Q: The target is a DUF5615 domain-containing protein from the Terrabacteria group: MKLLLDEMWPPDIAVQLRRHGHDVDAVAARADFRTQPDPVVWAVAQHEARVIVTENVPDFRQMALEYQSQGRVHAGLIFTNNRRHPRHDRRTAGRLVTALLALLASTAVMTGREHWLD

The starting binder is an antibody Fv, numbered sequentially along each chain: VH: QVQLQQSGAEVKKPGESLKISCKGSGYTFTDNEIGWVRQMPGKGLEWMGIINPYYDLIRYSPSFQGQVTISADKSISTAYMQWSSLKASDTAMYYCARLGSYGDDDDDDDDEDAIDIWGQGTMVTVSS VL: DIQMTQSPSTLSASVGDRVTITCRASQSIDDDLAWYQQKPGKAPKLLIYQASNLYSGVPSRFSGSESGTEFTLTISSLQPDDFATYYCQQYYSMSRTFGQGTKLEIK

Where do they meet?

A: Mostly on the target's loops. Heavy Glu33 and Asp113 pair with the target's Arg87, heavy Asp31 with Arg90, and heavy Arg59 with Glu7 and Asp38. Heavy Leu57 covers Met8, Trp9 and Pro10, while the light chain gathers around Pro58 in a helix. Binder residues are always marked heavy or light; the rest are the target's. Every structure and outcome here is computed, and none is measured.

Q: The first round changes light serine 93 to arginine and light arginine 96 to lysine, both in CDR-L3. I claim this binds better than the start. Agree?

A: Disagree; it is predicted to bind worse. Light Ser93 rests against the target's Pro58, and light Arg96 sits near Arg87, a like-charge pairing that lysine would preserve. The variant has no reliable placement, so its contacts are unknown.

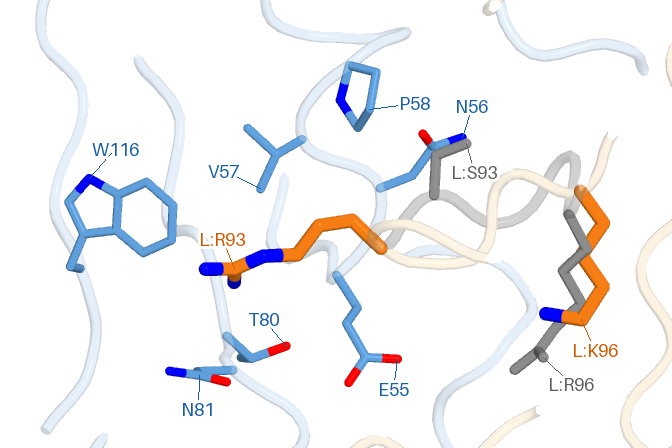
Light serine 93 to arginine and arginine 96 to lysine near the target's Pro58 and Trp116, with old side chains gray, new ones orange and target residues blue. The close-ups each come from a single predicted structure, whose polar contacts are dashed; the description keeps to bonds found in a majority of the models.

Q: Would you expect light serine 93 to arginine alone to loosen the hold?

A: Yes, the predicted hold loosens, again without a dependable pose. This edit is enough to hurt the starting design, perhaps because the long side chain finds no room beside Pro58 in this setting.

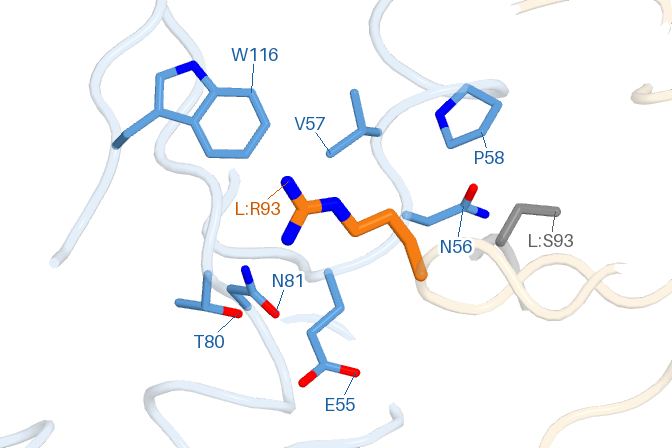
Light serine 93 to arginine, with the target's Val57, Pro58 and Trp116.

Q: How do heavy leucine 99 to isoleucine and light arginine 96 to phenylalanine alter recognition?

A: Predicted recognition worsens. Heavy Leu99, in CDR-H3, has no regular target contact. Phenylalanine removes the positive charge near Arg87, which sounds helpful, but the variant docks uncertainly and either edit could be responsible.

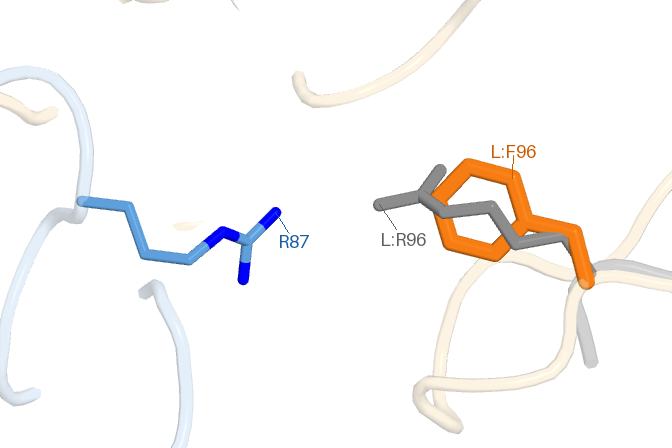
Light arginine 96 to phenylalanine, overlaid on the earlier pose beside the target's Arg87.

Q: Does heavy serine 101 to arginine bind more tightly than the incumbent, still the starting design?

A: Yes, it is predicted to, and becomes the incumbent. Both side chains lie against the target's His88, but neighbouring heavy Tyr102 now also meets Asn82 and Pro86. The longer side chain may help seat CDR-H3 along this loop.

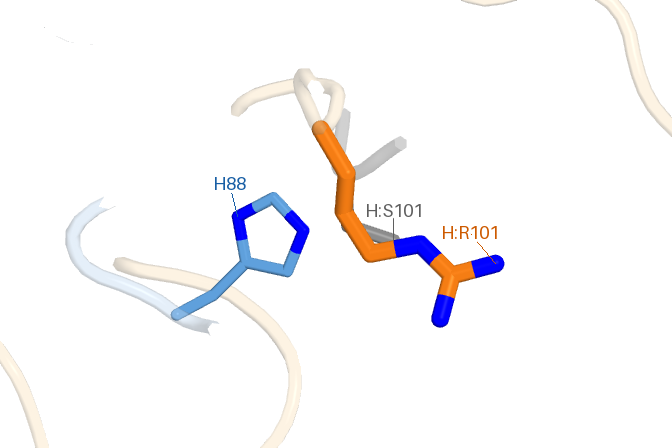
Heavy serine 101 to arginine, with the target's His88.

Q: What is the expected outcome of light serine 93 to arginine on this new incumbent?

A: Binding is likely much impaired. Serine's contact with Pro58 gives way to no trustworthy pose, so heavy Arg101 does not make this edit acceptable.

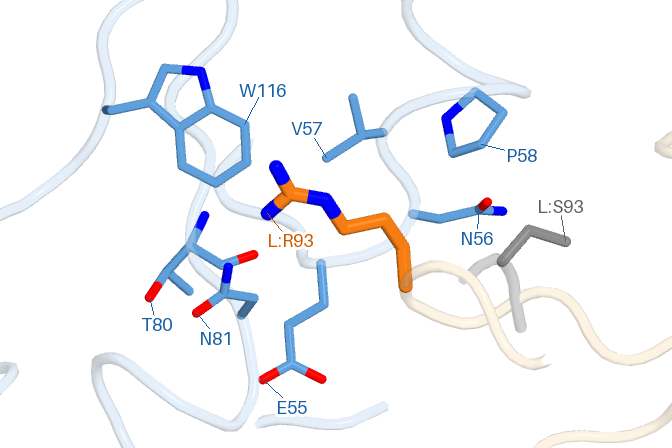
Light serine 93 to arginine, overlaid on the earlier pose near the target's Pro58 and Trp116.

Q: I claim that heavy tyrosine 54 to glutamate with light arginine 96 to phenylalanine makes a better binder. Agree?

A: Disagree; predicted binding is far worse. Heavy Tyr54, in CDR-H2, lies against the target's Arg90. Glutamate offers a complementary charge but gives up the ring's broad surface. With no settled pose, and light Phe96 also present, the cause is unresolved.

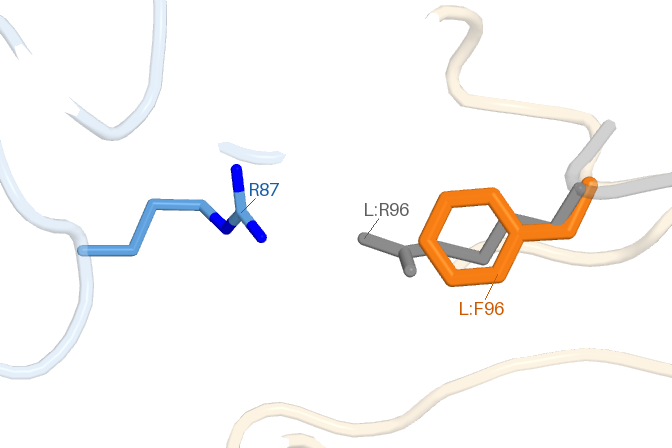
Light arginine 96 to phenylalanine, superimposed on the earlier pose by the target's Arg87.

Q: Would you expect light serine 95 to threonine to loosen the hold?

A: No, it is predicted to tighten it, and the edit is carried forward. Neither residue consistently touches the target. Light Met94 gains contact with Glu55, while heavy Asp104 approaches the like-charged Asp89. Threonine's branched side chain may steady CDR-L3, an indirect effect at most.

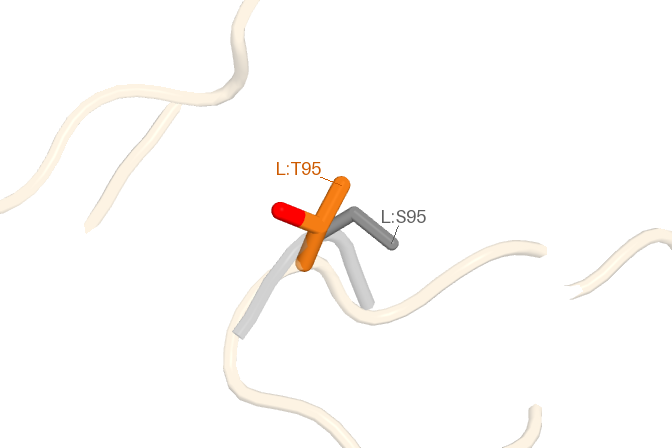
Light serine 95 to threonine, with no target residue close enough to draw.

Q: How do heavy leucine 57 to serine and heavy aspartate 113 to histidine alter recognition?

A: Modelled recognition worsens sharply, with no convincing pose. Serine cannot match leucine's nonpolar cover over Met8, Trp9 and Pro10. Histidine lacks the negative charge of heavy Asp113, which pairs with Arg87 and also hydrogen-bonds to Asn82. Either loss could matter.

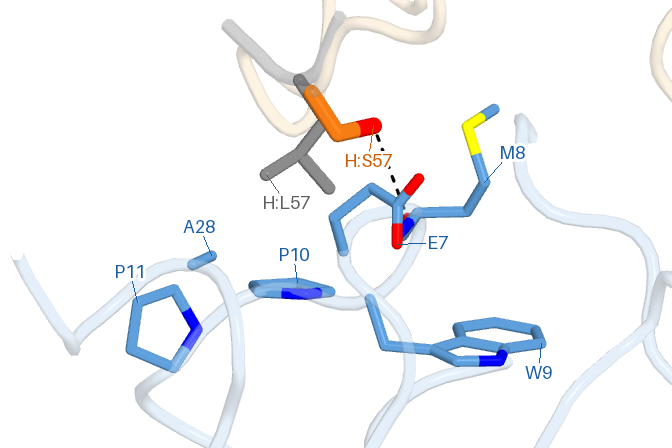
Heavy leucine 57 to serine, with the target's Met8, Trp9 and Pro10.

Q: Does heavy leucine 57 to isoleucine bind more tightly than the incumbent?

A: No; predicted binding is far weaker, and the placement becomes uncertain. Isoleucine is as large and as oily as leucine but branches nearer the backbone. That suggests the patch from Met8 to Pro10 demands a particular shape.

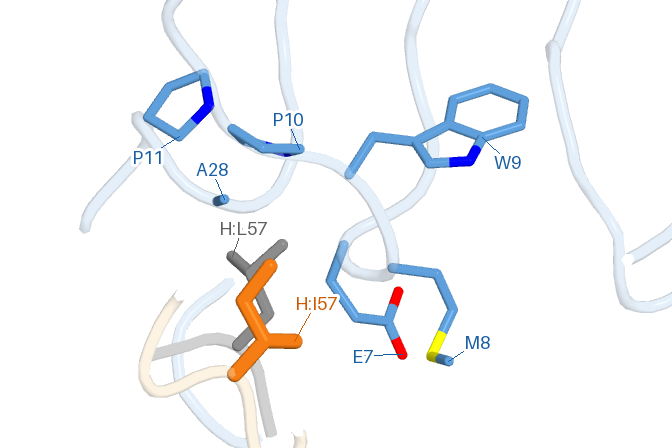
Heavy leucine 57 to isoleucine, with the target's Met8, Trp9 and Pro10.

Q: What is the expected outcome of heavy aspartate 111 to serine with light serine 93 to arginine?

A: Binding is likely much improved, and this becomes the incumbent. Light Arg93 leaves serine's spot on Pro58 to reach Val57, Asn81 and Trp116, and hydrogen-bonds to the backbone of Thr80. Light Thr95 now meets Pro58, and heavy Arg59 adds a salt bridge to Asp59. Heavy Gln65 loses packing against Thr35, as does heavy Asp113 against Asn82.

Heavy Asp111, in CDR-H3, pairs with Arg83 in the starting design but has no steady contact by now, and neither does serine. Since light Arg93 hurts in earlier rounds, it presumably needs light Thr95, heavy Ser111 or both. Neither new edit can take sole credit.

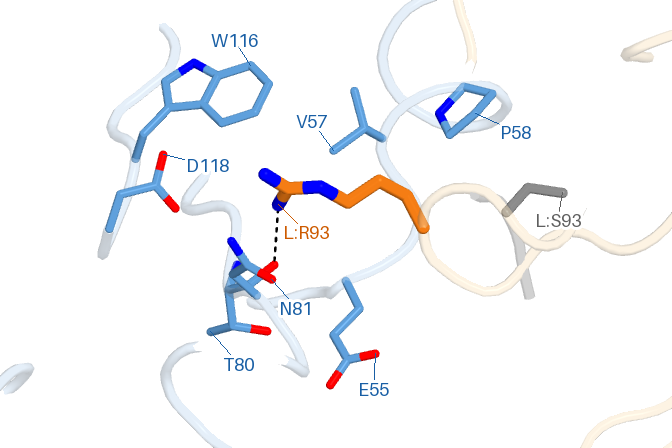
Light serine 93 to arginine, with the target's Val57, Thr80, Asn81 and Trp116.

Q: I claim that heavy aspartate 31 to asparagine with light threonine 95 to tyrosine binds better. Agree?

A: Disagree; it is predicted to bind far worse and has no clear pose. Asparagine cannot keep the CDR-H1 salt bridge to Arg90, and tyrosine may crowd Pro58, where threonine fits. The round cannot separate these effects.

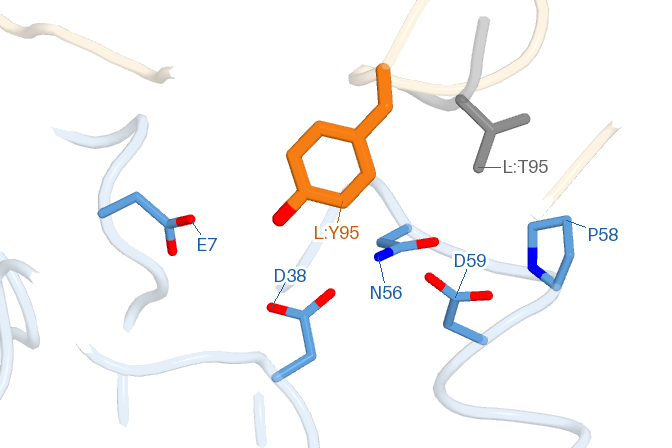
Light threonine 95 to tyrosine, with the target's Asn56, Pro58 and Asp59.

Q: Would you expect light arginine 93 to threonine with light threonine 95 to valine to loosen the hold?

A: Yes, the modelled hold loosens. Light Thr93 falls back onto Pro58, giving up the reach to Thr80 and Trp116, and light Val95 makes no lasting contact. Heavy Arg59 loses its bridge to Asp59, and light Met94 leaves Asn56. New packing of light Gln27 on Pro58 and heavy Arg59 on Glu7 apparently does not compensate.

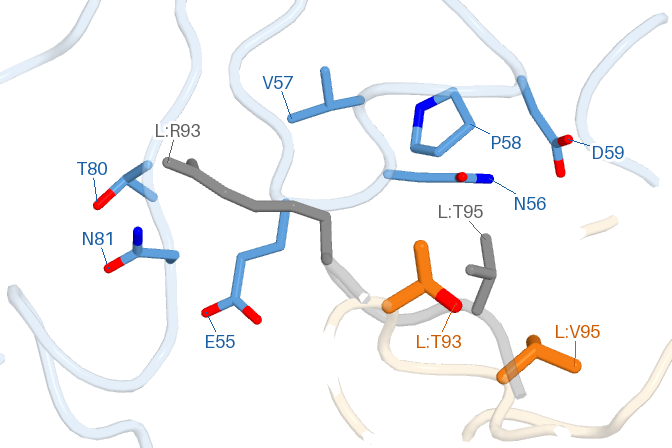
Light arginine 93 to threonine and threonine 95 to valine, with the target's Pro58, Thr80 and Asn81.

Q: How does heavy isoleucine 50 to leucine alter recognition?

A: Predicted recognition is about unchanged, so the incumbent stays. Isoleucine only grazes the target's Met8, whereas leucine sits against it. Both are nonpolar, and the fuller contact brings no evident benefit.

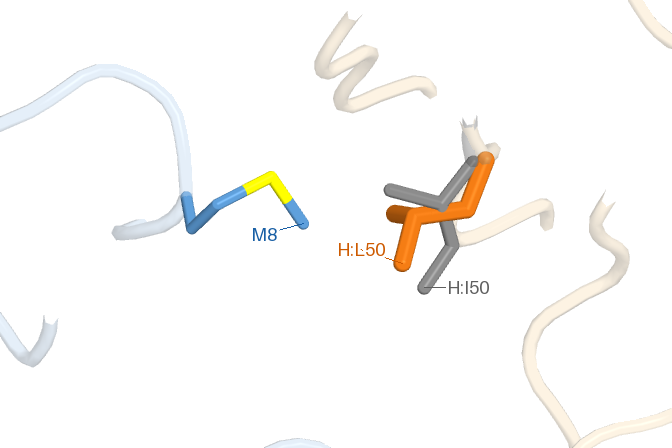
Heavy isoleucine 50 to leucine, with the target's Met8.

Q: Does heavy tyrosine 102 to phenylalanine with light threonine 95 to tyrosine bind more tightly?

A: No; computed binding is far weaker, with no credible pose. In the incumbent, heavy Tyr102 lies against Asn82 and Arg83 and makes a backbone hydrogen bond with His88. Phenylalanine drops its hydroxyl, while light Tyr95 again brings bulk beside Pro58. Both are suspects.

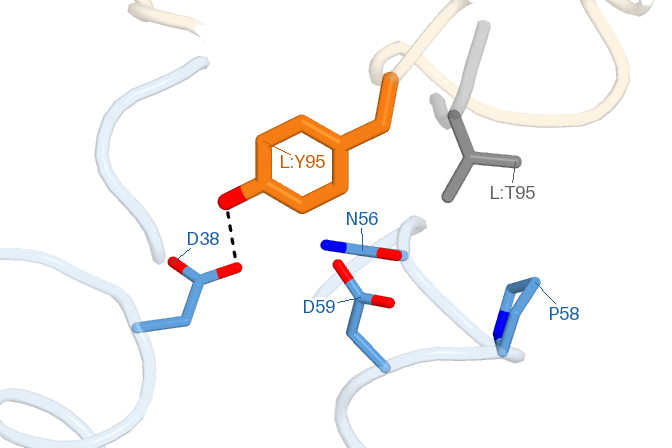
Light threonine 95 to tyrosine, with the target's Asp38, Pro58 and Asp59.

Q: What is the expected outcome of heavy tyrosine 102 to phenylalanine with heavy glutamate 112 to aspartate?

A: Binding is likely much impaired. Heavy Phe102 keeps none of tyrosine's steady contacts, and the shorter heavy Asp112 loses glutamate's faint touch on Arg83. The hydroxyl may help hold CDR-H3 against the target, though its removal is never tested alone.

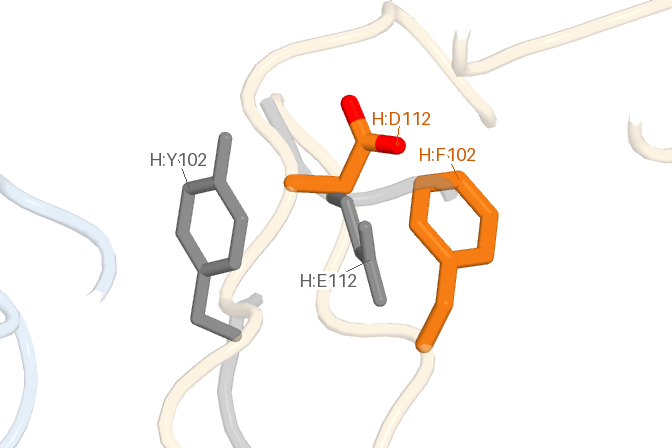
Heavy tyrosine 102 to phenylalanine and glutamate 112 to aspartate, with the old binder overlaid on the new pose and no target residue close enough to draw.

Q: I claim that heavy arginine 59 to methionine makes a better binder. Agree?

A: Disagree; predicted binding is far worse, and the docking becomes unreliable. This CDR-H2 arginine bridges to Glu7, Asp38 and Asp59 while touching Met8. Methionine is long but uncharged, so it probably leaves that acidic cluster without a partner.

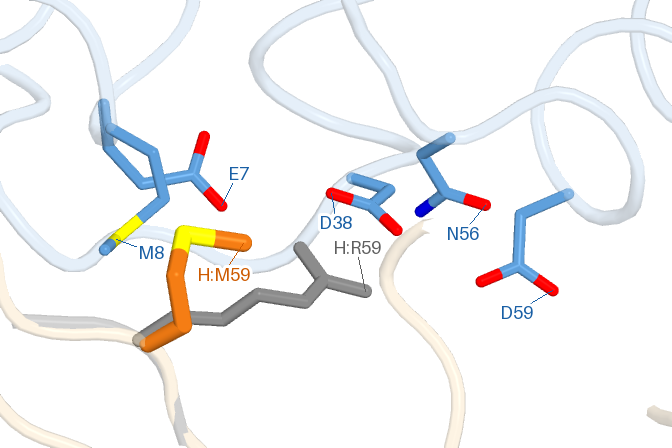
Heavy arginine 59 to methionine, overlaid on the earlier pose with the target's Glu7, Asp38 and Asp59.

Q: Would you expect heavy threonine 30 to tyrosine with heavy arginine 101 to asparagine to loosen the hold?

A: No, the predicted hold is about the same, and the incumbent stays. Heavy Tyr30 trades threonine's hydrogen bond to Arg90 for packing. Heavy Asn101 still touches His88 but lacks arginine's hydrogen bond to it. Those bonds seem dispensable, unless the edits offset each other.

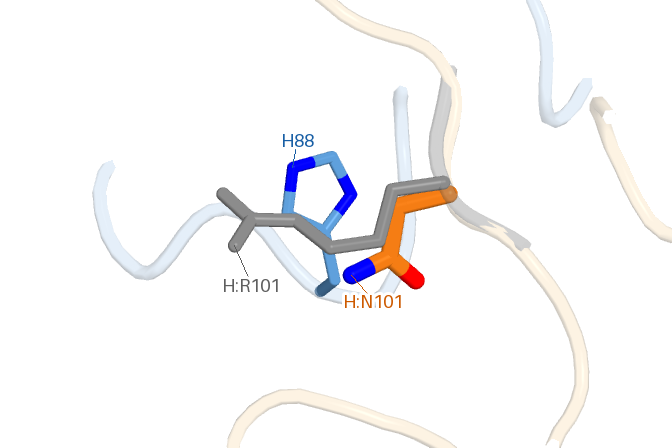
Heavy arginine 101 to asparagine, with the target's His88.

Q: Which design comes out best?

A: The one carrying heavy Arg101 and Ser111 with light Arg93 and Thr95. It has a confidently modelled interface and is predicted to bind far better than the start: VH: QVQLQQSGAEVKKPGESLKISCKGSGYTFTDNEIGWVRQMPGKGLEWMGIINPYYDLIRYSPSFQGQVTISADKSISTAYMQWSSLKASDTAMYYCARLGRYGDDDDDDDSEDAIDIWGQGTMVTVSS VL: DIQMTQSPSTLSASVGDRVTITCRASQSIDDDLAWYQQKPGKAPKLLIYQASNLYSGVPSRFSGSESGTEFTLTISSLQPDDFATYYCQQYYRMTRTFGQGTKLEIK

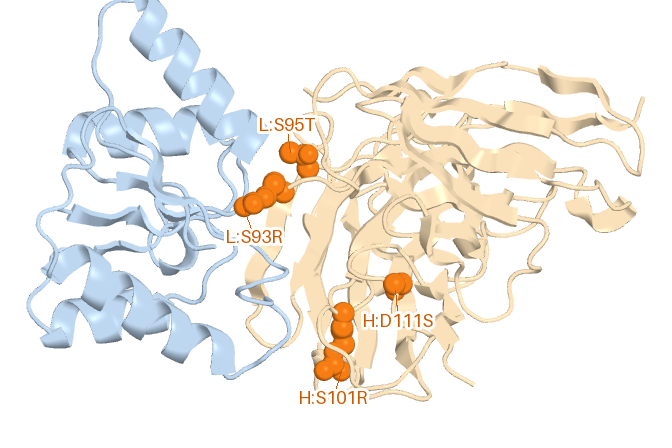
The final complex, with the target pale blue, the binder pale orange and side chains that differ from the start as orange spheres.

Q: What does this target want from a binder?

A: The predictions favor a positive charge at heavy 59 for the acidic cluster around Glu7, and leucine specifically at heavy 57 for Met8 to Pro10. They favor arginine at light 93 reaching toward Trp116, but only in the design with light Thr95 and heavy Ser111. At heavy 101, arginine beats serine beside His88, and asparagine may serve too.

On less direct evidence, they favor keeping heavy Tyr102 against Asn82 and Arg83, and the acidic heavy Asp31 and Asp113 and aromatic heavy Tyr54 facing the target's arginines. Heavy Glu33 also pairs with Arg87 but goes untested.

They argue against neutralising heavy 59, reshaping heavy 57 and, from paired edits only, putting tyrosine at light 95. Even light Arg96, despite its like charge near Arg87, is best left alone, since every variant replacing it is predicted to bind worse.